Target, the uncharacterized Escherichia coli protein YfdN: MSMSLLNDVQKFIEAHPGCTSGDIADAFAGYSRQRVLQSASKLRQSGRVAHRCEGDTHRHFPRLTERAQDPEPQPVRETRPVRNFYVGTNDPRVILCLTRQAEELESRGLYRRAATVWMAAFRESHSQPERNNFLARRERCLRKSSKRAASGEEWYLSGNYVGA

Starting minibinder: SDEDDLLEDDLDYFIEQGQFEKAERTLKKMGGDIEELKELVEEEIEYKEMMLEILDDPQVRKEFESQIKAQKEFLEALSQ

All structures and effects described here were computed with a structural model and remain unverified by experiment.

## Variant 1: D4R

With D4R in the binder, predicted binding improved. Neither side chain at this helix 1 position held a lasting contact, so the effect was probably indirect. Elsewhere, binder K22 reached target E153, and binder E43 met target S4 and hydrogen-bonded to the L5 backbone. This variant became the template.

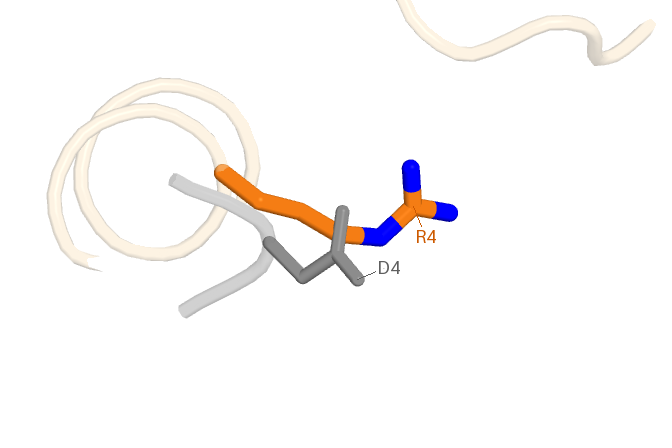
D4R, with the old side chain gray and the new one orange; target residues, blue in close-ups, are too distant to appear here. Throughout, dashed lines are the polar contacts of just the one model drawn; the text goes by what most predictions agree on, which may be fewer bonds.

## Variant 2: D10W

Under D10W, the modelled interaction was strongly disfavoured. In helix 1, D10 had formed a salt bridge with target R148 and rested against A149. Tryptophan removed the charge and added bulk, either of which may explain why the binder could no longer be placed reliably. The template was kept.

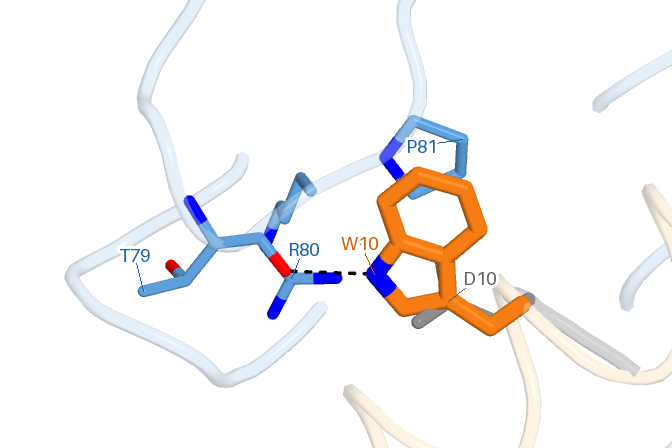
D10W, with the old binder overlaid on the new pose, near target T79, R80 and P81.

## Variant 3: F64Q

Introducing F64Q lowered predicted binding sharply, and it was dropped. F64 in helix 4 had only grazed target M119 and R138, yet the variant had no dependable pose. Such light contacts hardly explain the loss; the ring may also have supported the binder's fold.

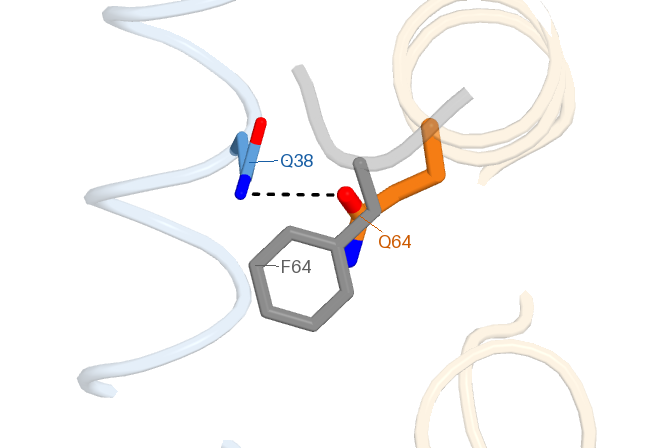
F64Q, with the old binder overlaid on the new pose, near target Q38.

## Variant 4: E44W, D56W

When E44W and D56W were introduced, predicted binding weakened. In helix 3, E44 had brushed target K42 and R112, and W44 lay against K42. Loop residue W56 retained target F85 and added N84, but lost the aspartate's salt bridge to R131. Removing acids near basic residues plausibly cost more than the rings returned. Neither mutation was kept.

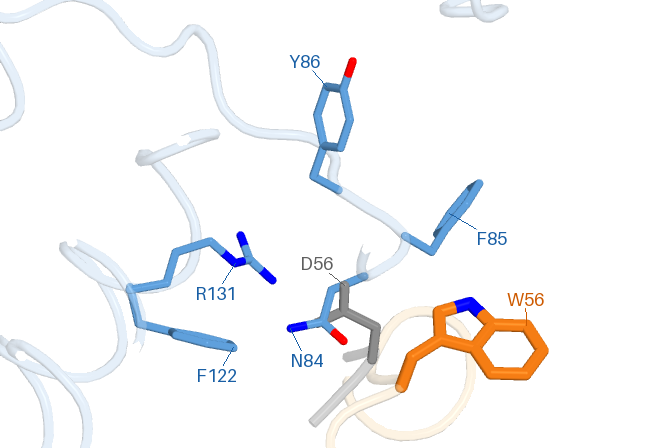
D56W beside target N84, F85 and R131.

## Variant 5: D10E, Y13N

Under D10E and Y13N, the computed interaction was essentially unaffected. E10 exchanged target R148 and A149 for W155. Also in helix 1, Y13 had covered target R112, S145, S146 and A149 and hydrogen-bonded to S146; the smaller N13 kept R112 and bonded to S145. New contacts from binder E3 and L6 may have offset the losses. The template stayed unchanged.

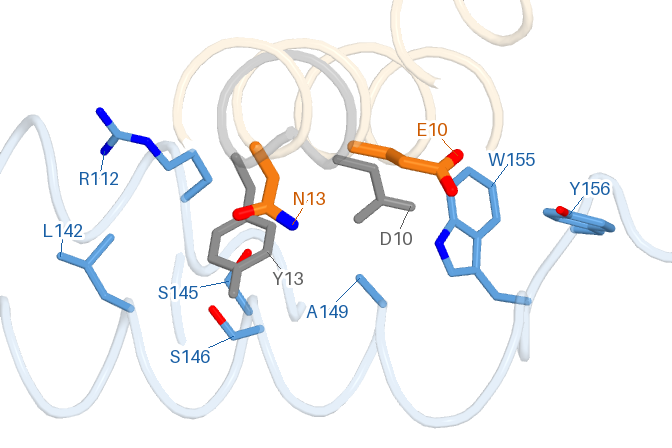
Y13N and D10E among target R112, S145, A149 and W155.

## Variant 6: Y13K, M51L

Introducing Y13K and M51L greatly lowered predicted binding, and both were discarded. No trustworthy pose emerged. Lysine put a positive charge where tyrosine had met target R112, while leucine put a branched chain where M51, in helix 3, had met target Q45 and S46. Either could have been responsible.

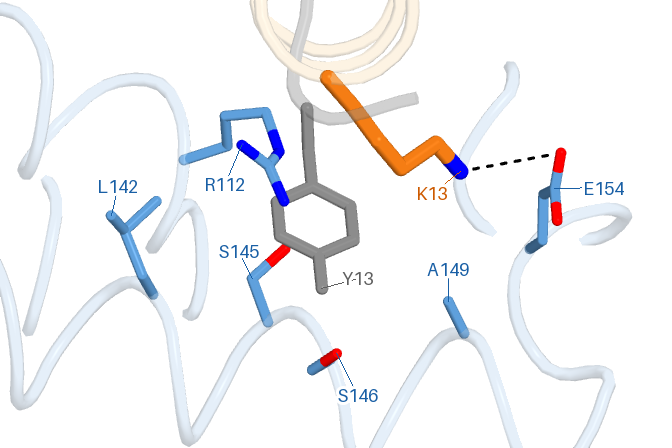
Y13K with target R112, S145, S146 and A149.

## Variant 7: L6I, Y13V, D33S

With L6I, Y13V and D33S, predicted binding became far weaker. Binder L6, in helix 1, had lain against target L110 and R148, and Y13 against the patch around S146, whereas loop residue D33 had no persistent partner. The new pose was too uncertain to interpret, and the template stood.

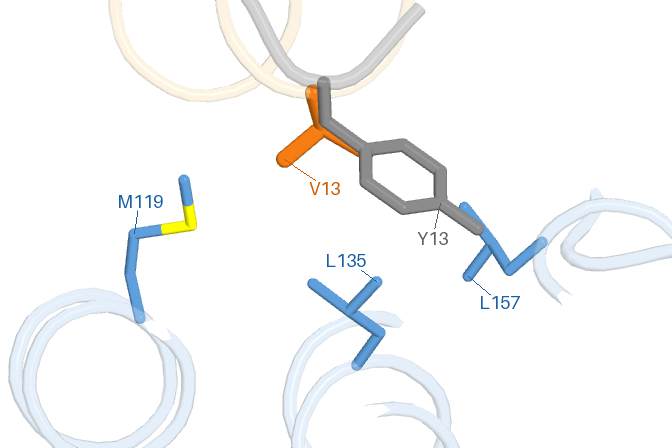
Y13V, with the old binder overlaid on the new pose, near target M119, L135 and L157.

## Variant 8: V60Y

Under V60Y, the modelled interaction was disfavoured. In helix 4, tyrosine kept valine's contact with target L135 and added R138. However, binder D5 and D10 lost their salt bridges to target R108 and R148, suggesting that the large ring disturbed the seating of helix 1. V60 was retained.

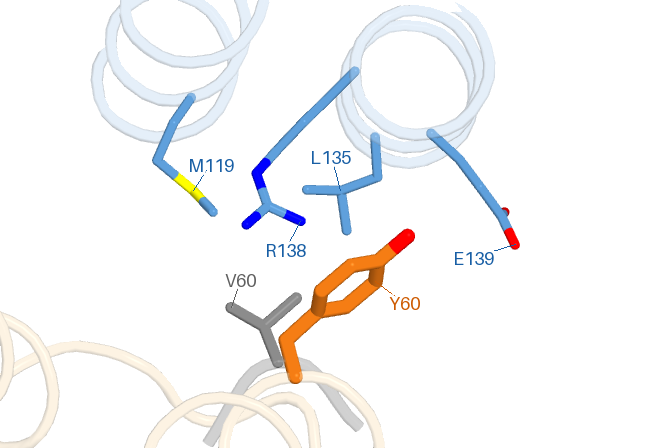
V60Y beside target M119, L135 and R138.

## Variant 9: L6I, Y13V

Introducing L6I and Y13V lowered predicted binding, and the pair was set aside. I6 kept target R148 but lost L110. V13 still touched target R112, S145 and A149, but lacked a hydroxyl to bond with S146. The drop was milder than in variant 7, implying that D33S had added harm in that background.

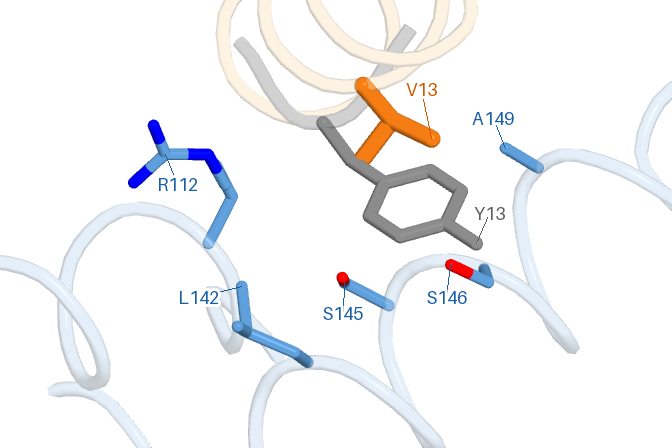
Y13V facing target R112, S145, S146 and A149.

## Variant 10: E43D, D57H, V60I

Once E43D, D57H and V60I were introduced, predicted binding improved. The shorter D43, in helix 3, lost the hydrogen bond to the target L5 backbone and only skimmed that segment. Loop residue H57 and helix 4 residue I60 both kept target L135, adding F122 and M119 respectively. Fuller coverage of this hydrophobic patch was a plausible cause, though no mutation was tested alone. All three entered the template.

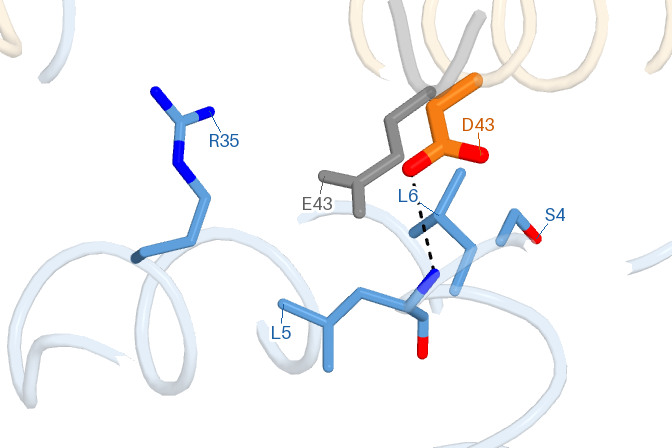
E43D near target S4, L5, L6 and R35.

## Variant 11: E16D, I54Q

Under E16D and I54Q, the computed interaction was favoured. In helix 1, D16 preserved the salt bridge to target R112 with less side-chain contact. In helix 3, I54 had leaned on target S46, V87 and R123; Q54 stayed against V87 and hydrogen-bonded to R123. An amide may suit this partly polar site, although the two effects were not separated. Both were carried forward.

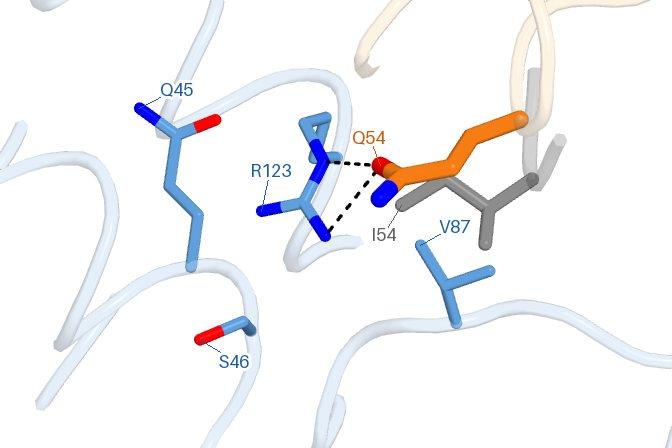
I54Q among target Q45, S46, V87 and R123.

## Variant 12: D12L

Introducing D12L raised predicted binding slightly, and it joined the template. Both side chains at this helix 1 position made only glancing contact with target R112 and R113. Binder E46 newly touched target L6, but the local contacts did not explain the gain.

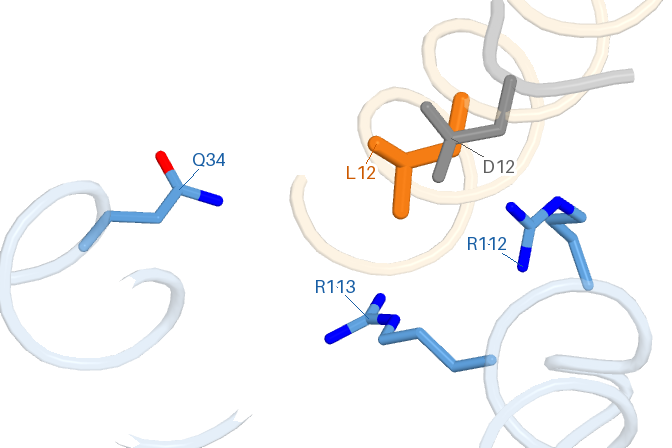
D12L near target Q34, R112 and R113.

## Variant 13: L6E, Y13H, Y47R

With L6E, Y13H and Y47R, predicted binding weakened slightly. E6 scarcely reached target L110 and R148, and H13 lost S145 and the hydrogen bond to S146. In helix 3, Y47 had lain along target K42 and hydrogen-bonded to Q45; R47 held neither, perhaps repelled by the lysine. The pose shifted, and none of the mutations was adopted.

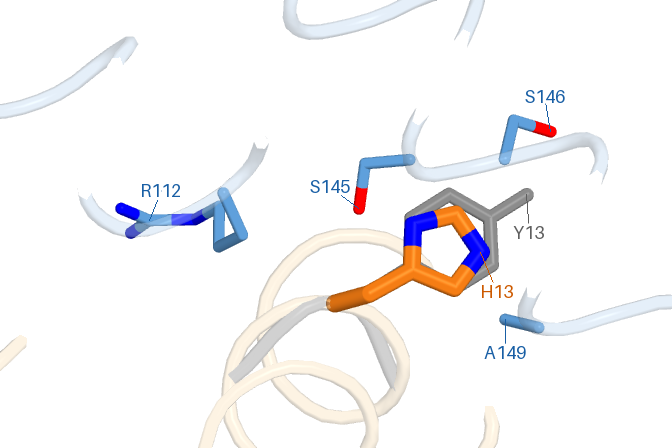
Y13H, with the old binder overlaid on the new pose, near target R112, S145, S146 and A149.

## Variant 14: H57I

Under H57I, the modelled interaction was disfavoured. This loop position traded target L135 for F122. Farther away, binder E8 lost target Q34 and R113, and binder Y47 lost its bond to Q45, apparently outweighing the contacts gained elsewhere. H57 stayed in the template.

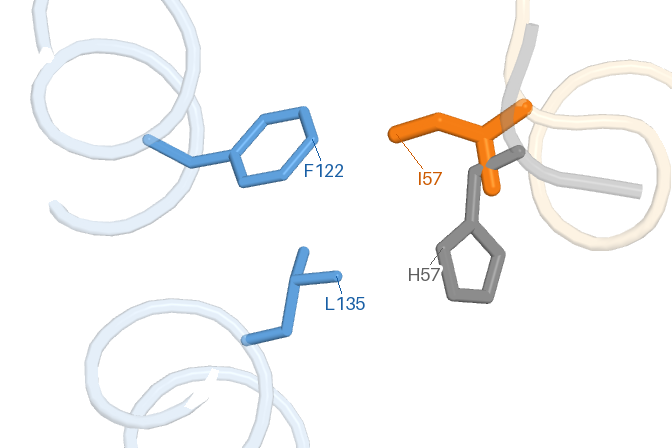
H57I beside target F122 and L135.

## Variant 15: D9I

Introducing D9I lowered predicted binding. In helix 1, D9 had hydrogen-bonded to the backbone of target Y111, R112 and R113 and paired with the R113 charge. Aspartate is well suited to capping exposed amides at the start of a helix, which isoleucine cannot do. I9 instead touched target R113, T116 and V117 in a different pose, suggesting that D9 had anchored the binder. D9 was retained.

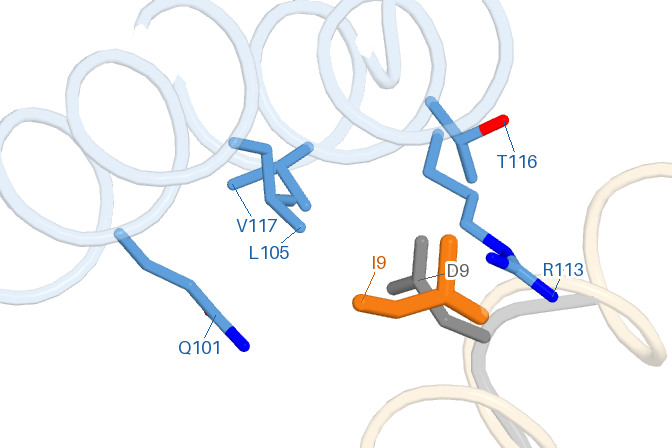
D9I, with the old binder overlaid on the new pose, near target R113, T116 and V117.

## Variant 16: Y13V, E42R

When Y13V and E42R were introduced, predicted binding improved, and both entered the template. V13 sat against target R112, S145 and A149, while binder Q17 took over tyrosine's hydrogen bond to S146. In helix 3, R42 gave up glutamate's bond to target S2 and found no stable partner. The same V13 and Q17 contacts had appeared in variant 9, so the opposite outcome probably reflected the accompanying mutation or the changed template.

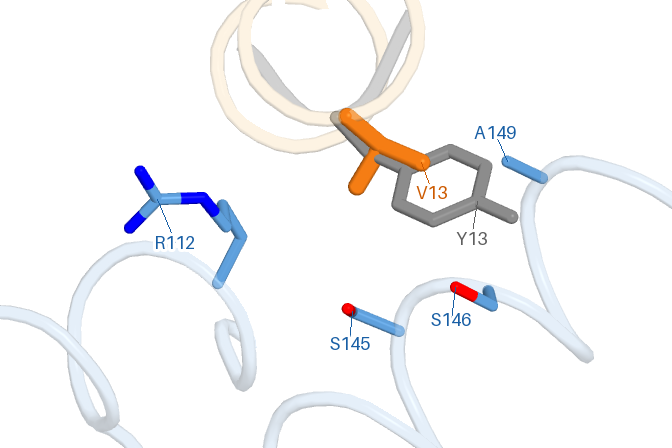
Y13V alongside target R112, S145, S146 and A149.

## Variant 17: L6Y, E46D, Q54Y

Under L6Y, E46D and Q54Y, the computed interaction was disfavoured. Y6 kept leucine's contacts and bonded to the target R108 backbone. In helix 3, D46 exchanged target L6 and a salt bridge with R48 for a hydrogen bond to S4. Y54 spread onto target A68 and F85 but lost glutamine's bonds to R123 and the S46 backbone. The lost polar pairings may have outweighed the added surface, and the template was kept.

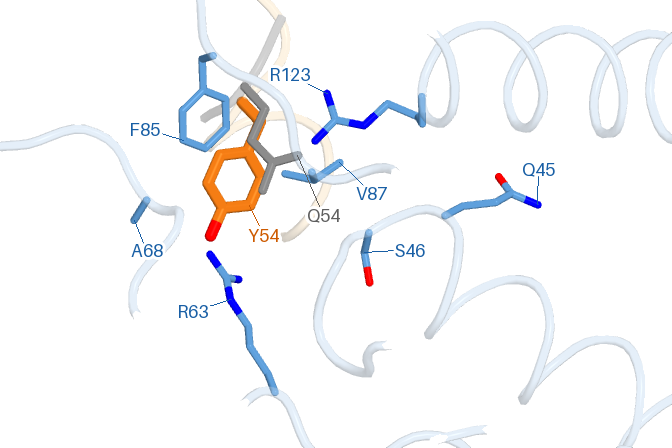
Q54Y among target S46, A68, F85, V87 and R123.

## Final design

The best design was variant 16, carrying D4R, D12L, Y13V, E16D, E42R, E43D, I54Q, D57H and V60I. It was predicted to bind far better than the starting minibinder.

Final sequence: SDERDLLEDDLLVFIDQGQFEKAERTLKKMGGDIEELKELVRDEIEYKEMMLEQLDHPQIRKEFESQIKAQKEFLEALSQ

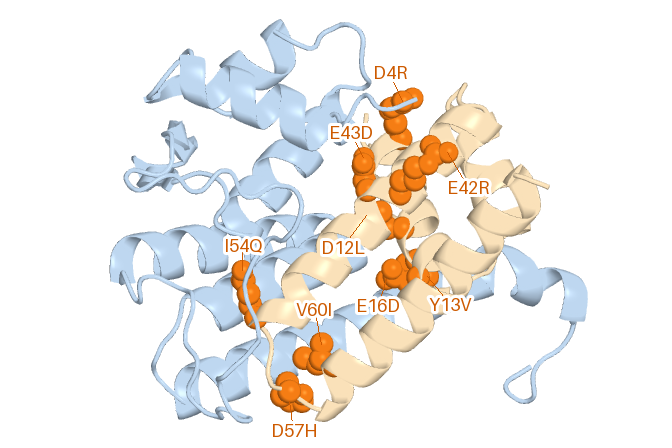
The final complex, with the target pale blue, the binder pale orange and side chains that differ from the start as orange spheres.

## What the target wants

The predictions favoured acids facing YfdN's basic surface. In helix 1, binder D9 capped the target backbone at Y111 to R113, while D5 paired with target R108 and R113, D10 with R148, and D16 with R112. In helix 3, binder E39 and D43 met target R35, E44 met K42, and E46 met R48.

Moderately sized nonpolar side chains were favoured alongside these charges: binder L6 against target L110, and M51, L55, I60 and F64 around target M119, with binder H57 on L135. Binder Y47 and Q54 combined surface contact with hydrogen bonds to target Q45 and R123. Position 13 accommodated tyrosine, asparagine or valine, depending on the other mutations.

Single mutations argued against isoleucine at 9 or 57, tryptophan at 10, tyrosine at 60 and glutamine at 64. Every variant that introduced a tryptophan or tyrosine had weaker predicted binding, even where the ring gained contacts.